Q: The target is an EscE/YscE/SsaE family co-chaperone for a type III secretion needle protein, and the binder is a nanobody.

Target sequence: MTTNEHQRVMDELQALIDDTQQTLRRFETNGMDEQMPVDYEKLLDILDGAIKQQREHTQGMLSR

Starting nanobody: EVQLVESGGGLVQPGGSLRLSCAASGFPVTRYAVSWVRQAPGKGLEWIGRIRVLGVINYNPSLKSLVTISRDNSKNTLYLQMNSLRAEDTATYYCARPLRGGGIPPGSVSGLDYWGQGTTVTVSS

Here is the predicted structure of the unmutated complex.
């Protein structure tokens, strides 16, 4: 994977993390974590997965 | 395994301040809405407040002016700062979390599934 491809993947993961956090914050502010708990739980799982993928990708880039 | 361990309780004079800690293990403290709850001697459980995954806090309106909830994610720890303590604030203080990240109304104690052992605060002259 080229340097541009690595940077593209990292940028996409960071955007996903940022967007998911923004949505979760709105859920919490508006009480939608109570009213839409299944959707809220899915967003939490997406955030966990994106953070884990970003960590694994970074470790793969640095382990040489 | 899920554990919550409260600390920082003790004897304090009226008008004093105290910061309680809730150390979480077995889960990230940021994955669930963790609550502070207290029980005065001879009384029922009184919900104090909670901090949710992205940091949005709900307080019991009756206690909002007396307490501040915060979280240090790097230490996996929740805090309860209490100021201007009075005799009626004498209680055992617990932290507790639900099974799921959402679906628990603010103020609910019945939706809390994992509890610490508690830390006792005594306000006495």
């Amino acid at each position: 994977m080229t340097t541009n491809e690595h940077q593209r993947v990292m940028d996409e993961l960071q955007a996903l993390i940022d967007d998911t956090q923004q949505t979760l914050r709105r859920f919490e502010t508006n009480g939608m974590d109570e009213q839409m708990p299944v959707d809220y739980e899915k967003l939490l799982d997406i955030l966990d997965g994106a953070i884990k993928q970003q960590r694994e990708h970074t470790q793969g880039m640095l382990s040489r | 395994e899920v554990q919550l361990v409260e600390s920082g309780g003790g004897l304090v004079q009226p008008g004093g301040s105290l910061r309680l800690s809730c150390a979480a293990s077995g889960f990230p403290v940021t994955r669930y809405a963790v609550s502070w709850v207290r029980q005065a001697p001879g009384k029922g459980l009184e919900w104090i407040g909670r901090i949710r995954v992205l940091g949005v806090i709900n307080y019991n309106p009756s206690l909002k002016s007396l307490v501040t909830i915060s979280r240090d994610n790097s230490k996996n720890t929740l805090y309860l700062q209490m100021n201007s303590l009075r005799a009626e604030d004498t209680a055992t203080y617990y932290c507790a979390r639900p099974l799921r990240g959402g679906g628990i109304p603010p103020g609910s104690v019945s939706g809390l599934d994992y509890w610490g052992q508690g830390t006792t605060v005594t306000v006495s002259s």

Where do they meet?

A: At a helical, largely acidic site that includes target E28, D33, E34, E41, D45 and D48, alongside L24, Y40 and L44. Numbering is sequential along each chain. All structures and outcomes here are computational predictions, not assay results.

Q: What happens with R31P in CDR1?

A: Binder R31 forms salt bridges with target E41, D45 and D48 and rests against L44. Proline is predicted to impair binding. No reliable pose emerges, but losing that charge pairing is a likely cause.

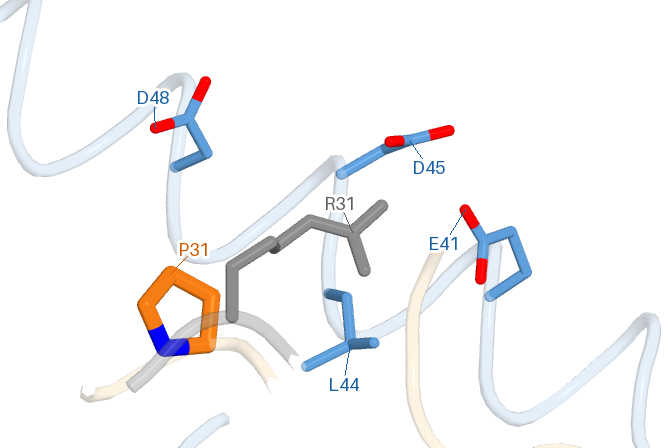
R31P near target E41, L44, D45 and D48, with the old side chain gray, the new one orange and target residues blue. Dashes in these pictures mark polar contacts in a single prediction; the text counts only contacts that most of the models share.

Q: And R31K with V53N?

A: Besides replacing that arginine, this alters CDR2's V53, which touches target L44 and hydrogen-bonds through its backbone to target E28. The candidate ranks lower. Its placement is uncertain, and neither substitution can be blamed separately.

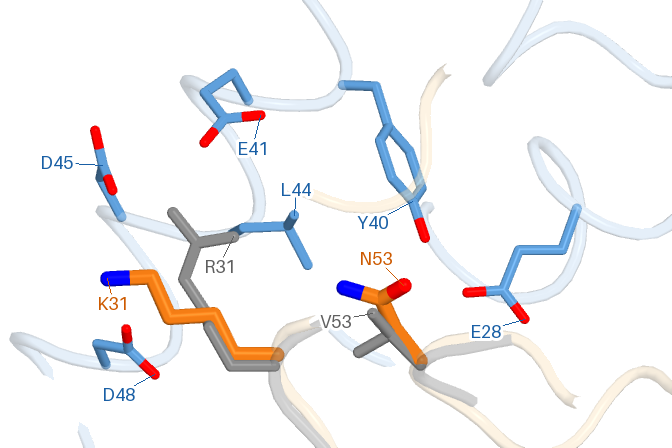
R31K and V53N, laid onto the parent's pose, near target E28, E41, L44, D45 and D48.

Q: What about A33Y with R52K?

A: Binder A33 has no steady contact, while R52 lies against target E28 and D33, bonding to the former's backbone and salt-bridging the latter. The pair is predicted to boost binding greatly and enters the parent sequence. Y33 hydrogen-bonds to target D33 and touches Y40. K52 keeps arginine's contacts and adds a bridge to target E34, although binder G103 loses its backbone bond to target D33. Either substitution could drive the gain.

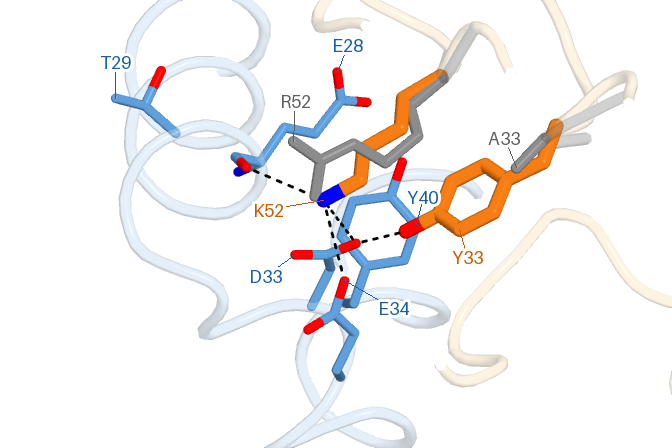
A33Y and R52K with target E28, D33, E34 and Y40.

Q: How does R31K fare with L54D?

A: R31 now contacts target L44, D45 and D48. CDR2's L54 nestles against target Q21, L24 and R25, its backbone bonded to E28. This candidate badly underperforms in silico and has no dependable pose. Aspartate may sacrifice nonpolar contact and repel target E28, though its effect is not isolated.

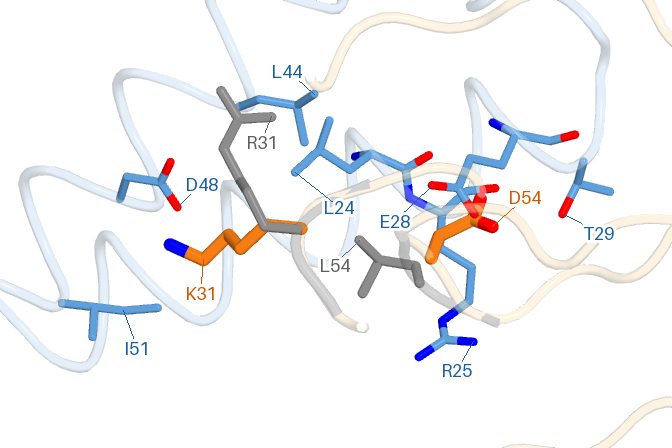
R31K and L54D, laid onto the parent's pose, near target L24, R25, E28, L44 and D48.

Q: And K52H alone?

A: K52 engages target E28, D33 and E34. With histidine, the nanobody is far less likely to bind, by the model. The pose is unresolved, but a shorter, mostly neutral side chain probably serves this acidic cluster poorly.

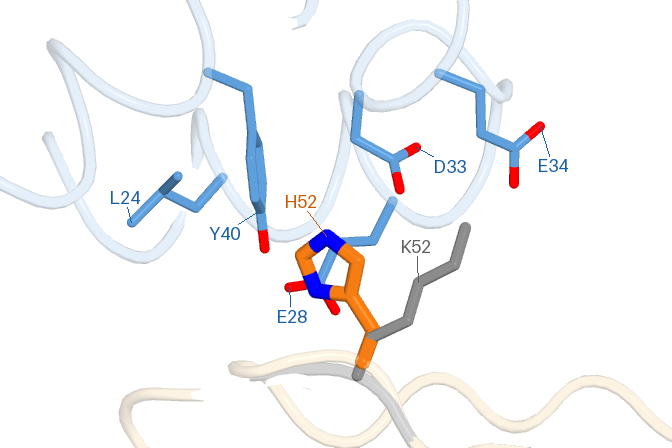
K52H, laid onto the parent's pose, near target E28, D33 and E34.

Q: What do G101P and P106S do in CDR3?

A: G101's backbone bonds to target E41, and P106 touches target E34. The candidate ranks higher and becomes the parent sequence. P101 sits against target E41 and L44, while S106 only grazes E34. Binder R100 gains a salt bridge to target E41, and G103 regains its backbone bond. Together, the substitutions may settle the loop more favorably.

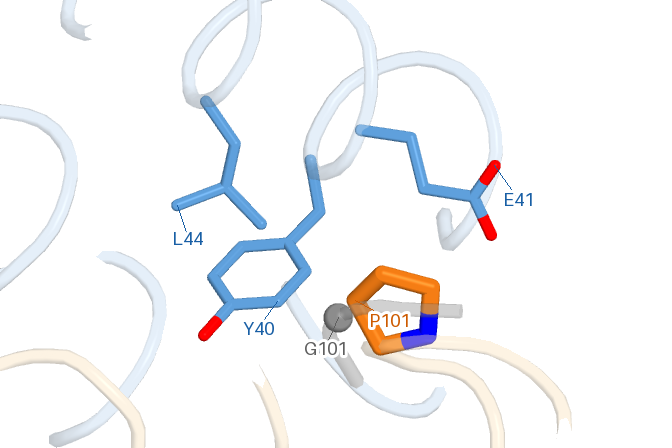
G101P with target Y40, E41 and L44.

Q: What about R31A with G103Q?

A: R31 still meets target L44, D45 and D48, and G103 pairs backbone to backbone with target D33. The change is predicted to diminish binding. A31 has no stable contact, and Q103 bonds to target E41 instead, which apparently cannot offset the losses.

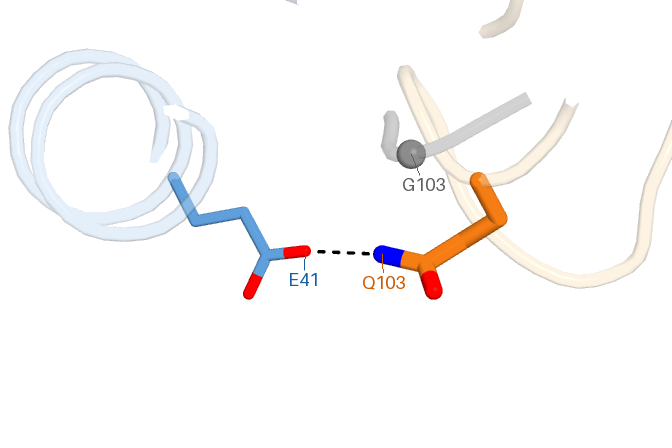
G103Q near target E41, with the old binder laid onto the new pose.

Q: And Y33V?

A: Y33 contacts target D33 and Y40. Valine ranks about the same, so the parent sequence keeps tyrosine. V33 makes no lasting contact, but binder L54 gains contact with target E28 and G102 bonds to target E41. The tyrosine's contacts thus seem dispensable.

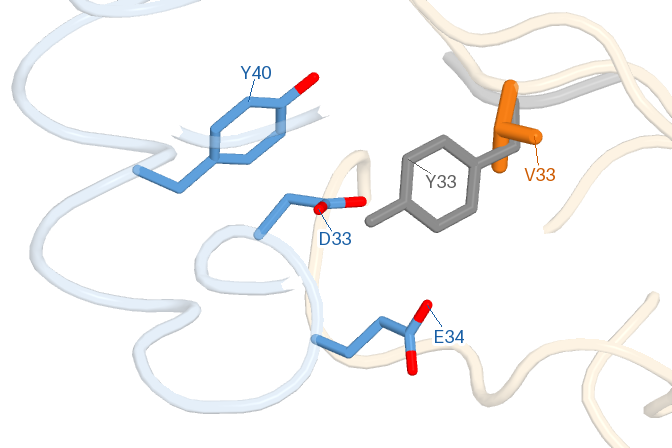
Y33V with target D33, E34 and Y40.

Q: How about L54K with N58D?

A: L54 lies against target Q21, L24 and R25, while binder N58 only brushes target E34. The pair ranks far lower, with no trustworthy pose. Losing leucine's nonpolar fit or placing an acid near target E34 could be responsible.

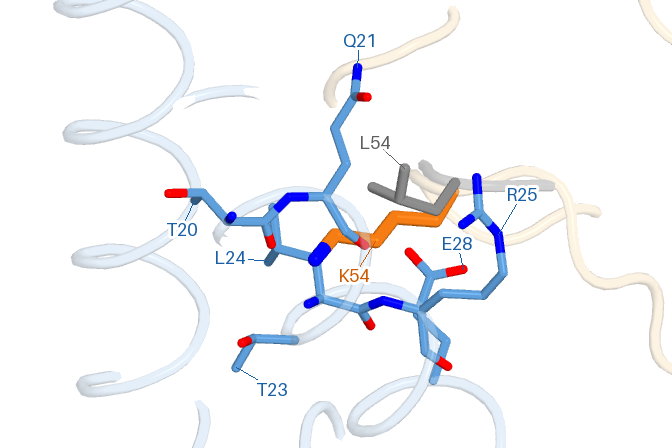
L54K, laid onto the parent's pose, near target Q21, L24, R25 and E28.

Q: What does I104P do?

A: CDR3's I104 hardly reaches target E34. Proline underperforms in silico. It has no steady contact, binder G103 loses its backbone bond, and P101 leaves target L44, suggesting a distorted loop.

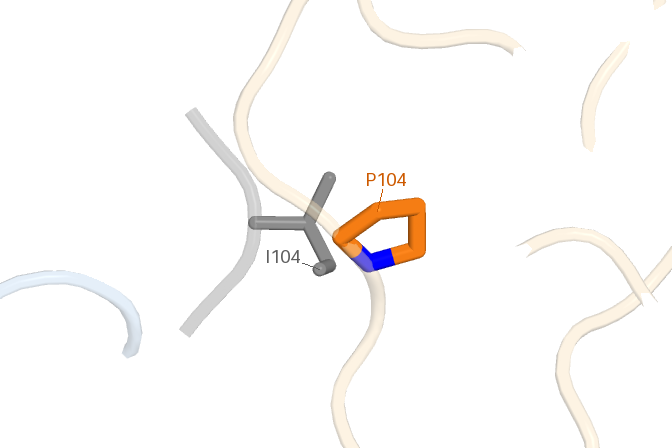
I104P, with no target residue close enough to draw.

Q: And V56I with R100I?

A: V56 touches target E28 and bonds to it through the backbone, while R100 bridges to target E41. Predicted binding is essentially unchanged, and the parent sequence stays. I56 still touches target E28 without the bond, and I100 has no steady partner, so neither lost interaction appears essential.

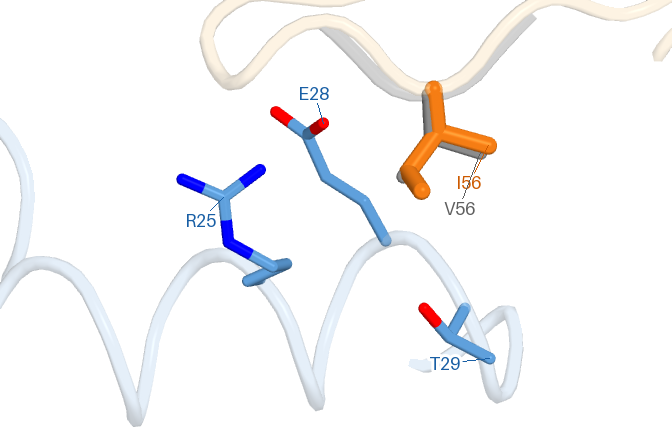
V56I with target R25, E28 and T29.

Q: What about V53A?

A: V53 touches target L44 and makes a backbone bond to E28. Alanine is predicted to improve binding and joins the parent sequence. The backbone bond survives, the L44 contact goes, and binder G102 gains a bond to target E41. Binder Y33 now leans on target D33 instead of Y40. A smaller side chain may let the loops seat better.

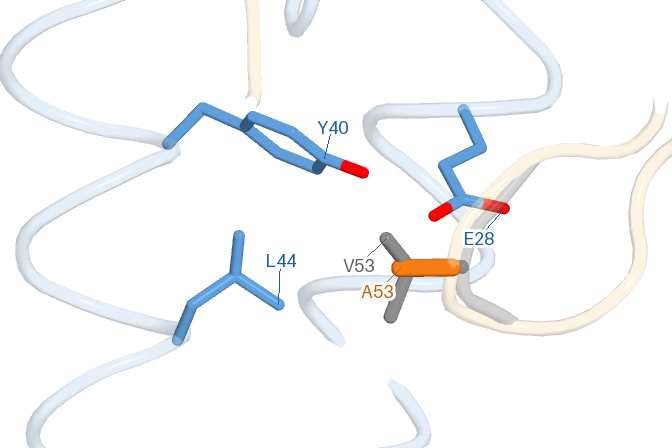
V53A with target E28, Y40 and L44.

Q: How does Y33D fare?

A: Y33 rests against target D33 and hydrogen-bonds to it. Aspartate is predicted to impair binding severely. It holds no contact, and G102's bond to target E41 disappears. Since valine is tolerated here, charge repulsion is a likelier cause than losing the ring.

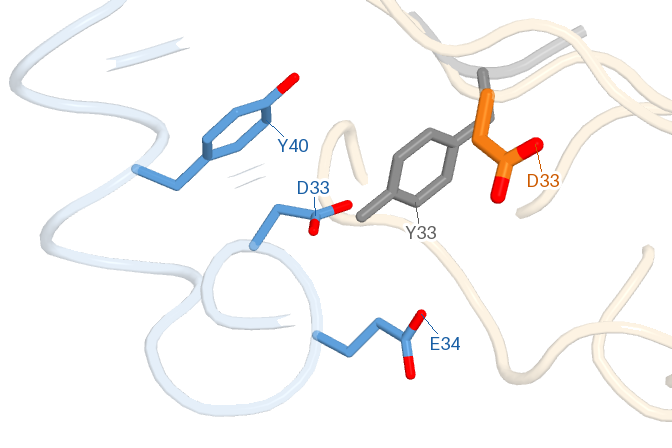
Binder Y33D with target D33, E34 and Y40.

Q: And I104R?

A: I104 only skims target E34. This candidate ranks much lower. Arginine also just skims it, while elsewhere G102's bond is lost and R31 regains a bridge to target D48. These contacts do not explain so large a drop.

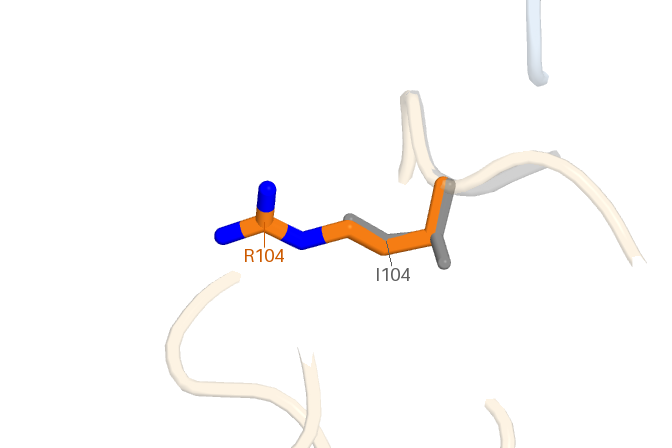
I104R, with no target residue within drawing range.

Q: What about Y33R with A53E?

A: Y33 contacts target D33, and A53's backbone bonds to target E28. The model makes this candidate far less likely to bind. R33 salt-bridges target D33, but E53, despite bonding to target Y40, brings like charge near E28. Binder R31 also trades target L44 and D45 for D48. Repulsion is plausible, though the two effects are not separated.

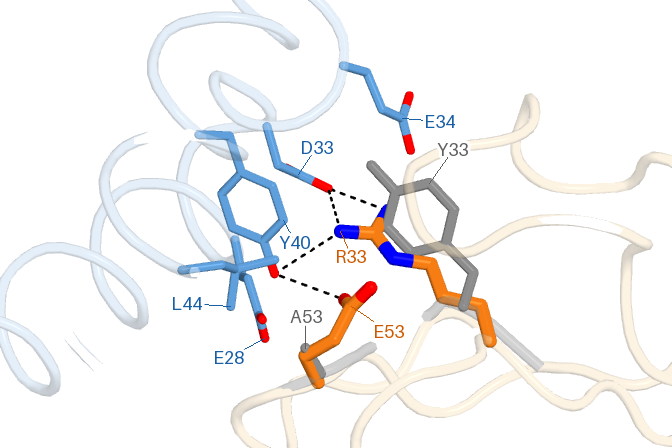
Y33R and A53E with target E28, D33, Y40 and L44.

Q: And P101I?

A: P101 rests on target E41. Isoleucine performs comparably in silico and is not carried forward. It touches target Y40 and E41, while G102's bond is lost. Proline's rigid ring therefore seems unnecessary.

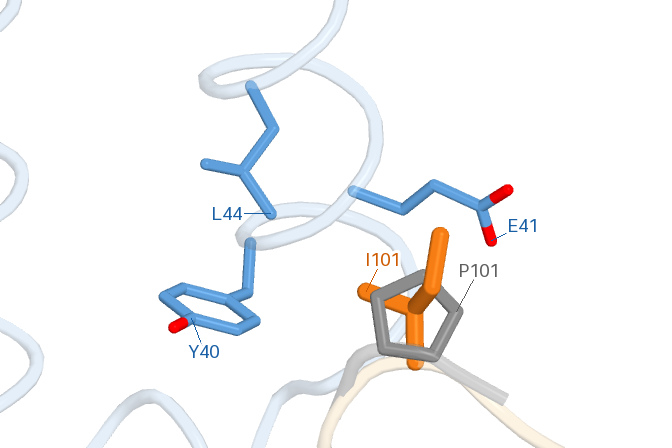
P101I with target Y40, E41 and L44.

Q: What do N58H and S106K do?

A: Both original residues only graze target E34. The pair is predicted to diminish binding. The replacements remain just as peripheral, with lysine forming no salt bridge, so the contacts offer no clear reason.

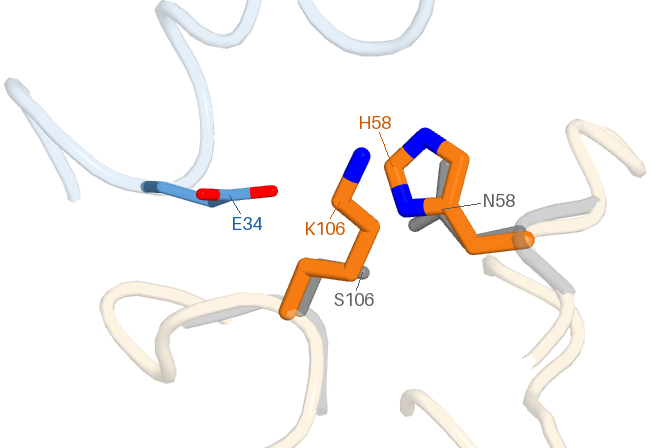
N58H and S106K with target E34.

Q: Which design ranks highest overall?

A: The one carrying A33Y, R52K, V53A, G101P and P106S. It far outperforms the start in silico, with a confidently predicted interface.

Its sequence: EVQLVESGGGLVQPGGSLRLSCAASGFPVTRYYVSWVRQAPGKGLEWIGRIKALGVINYNPSLKSLVTISRDNSKNTLYLQMNSLRAEDTATYYCARPLRPGGIPSGSVSGLDYWGQGTTVTVSS

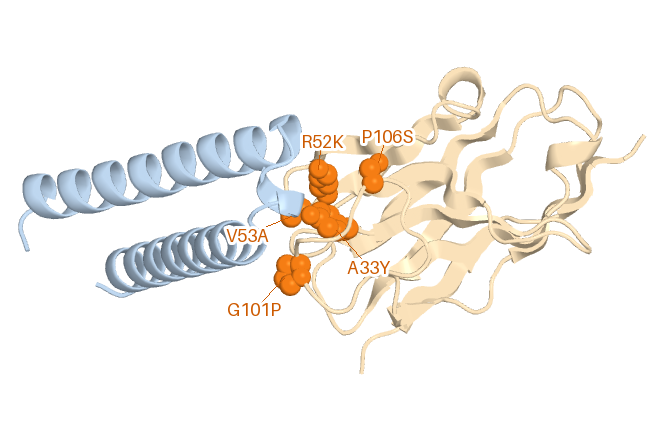
The final complex, target pale blue and binder pale orange, with side chains that differ from the start as orange spheres.

Q: What does this target want from a binder?

A: The predictions favor well-placed positive charges: R31 against target D45, R50 against target E34, and K52 against target D33 and E34. They favor small A53 and nonpolar L54, whose backbones bond to target E28. In CDR3, proline or isoleucine suits position 101, beside glycines whose backbones bond to target E41 and D33. Binder position 33 accepts tyrosine or valine.

They disfavor aspartate at binder position 33, proline at 31, histidine at 52, and proline or arginine at 104. Acids at 53, 54 and 58 also look risky, though that evidence comes from paired substitutions. Even on this acidic site, extra positive charge does not by itself improve predicted binding.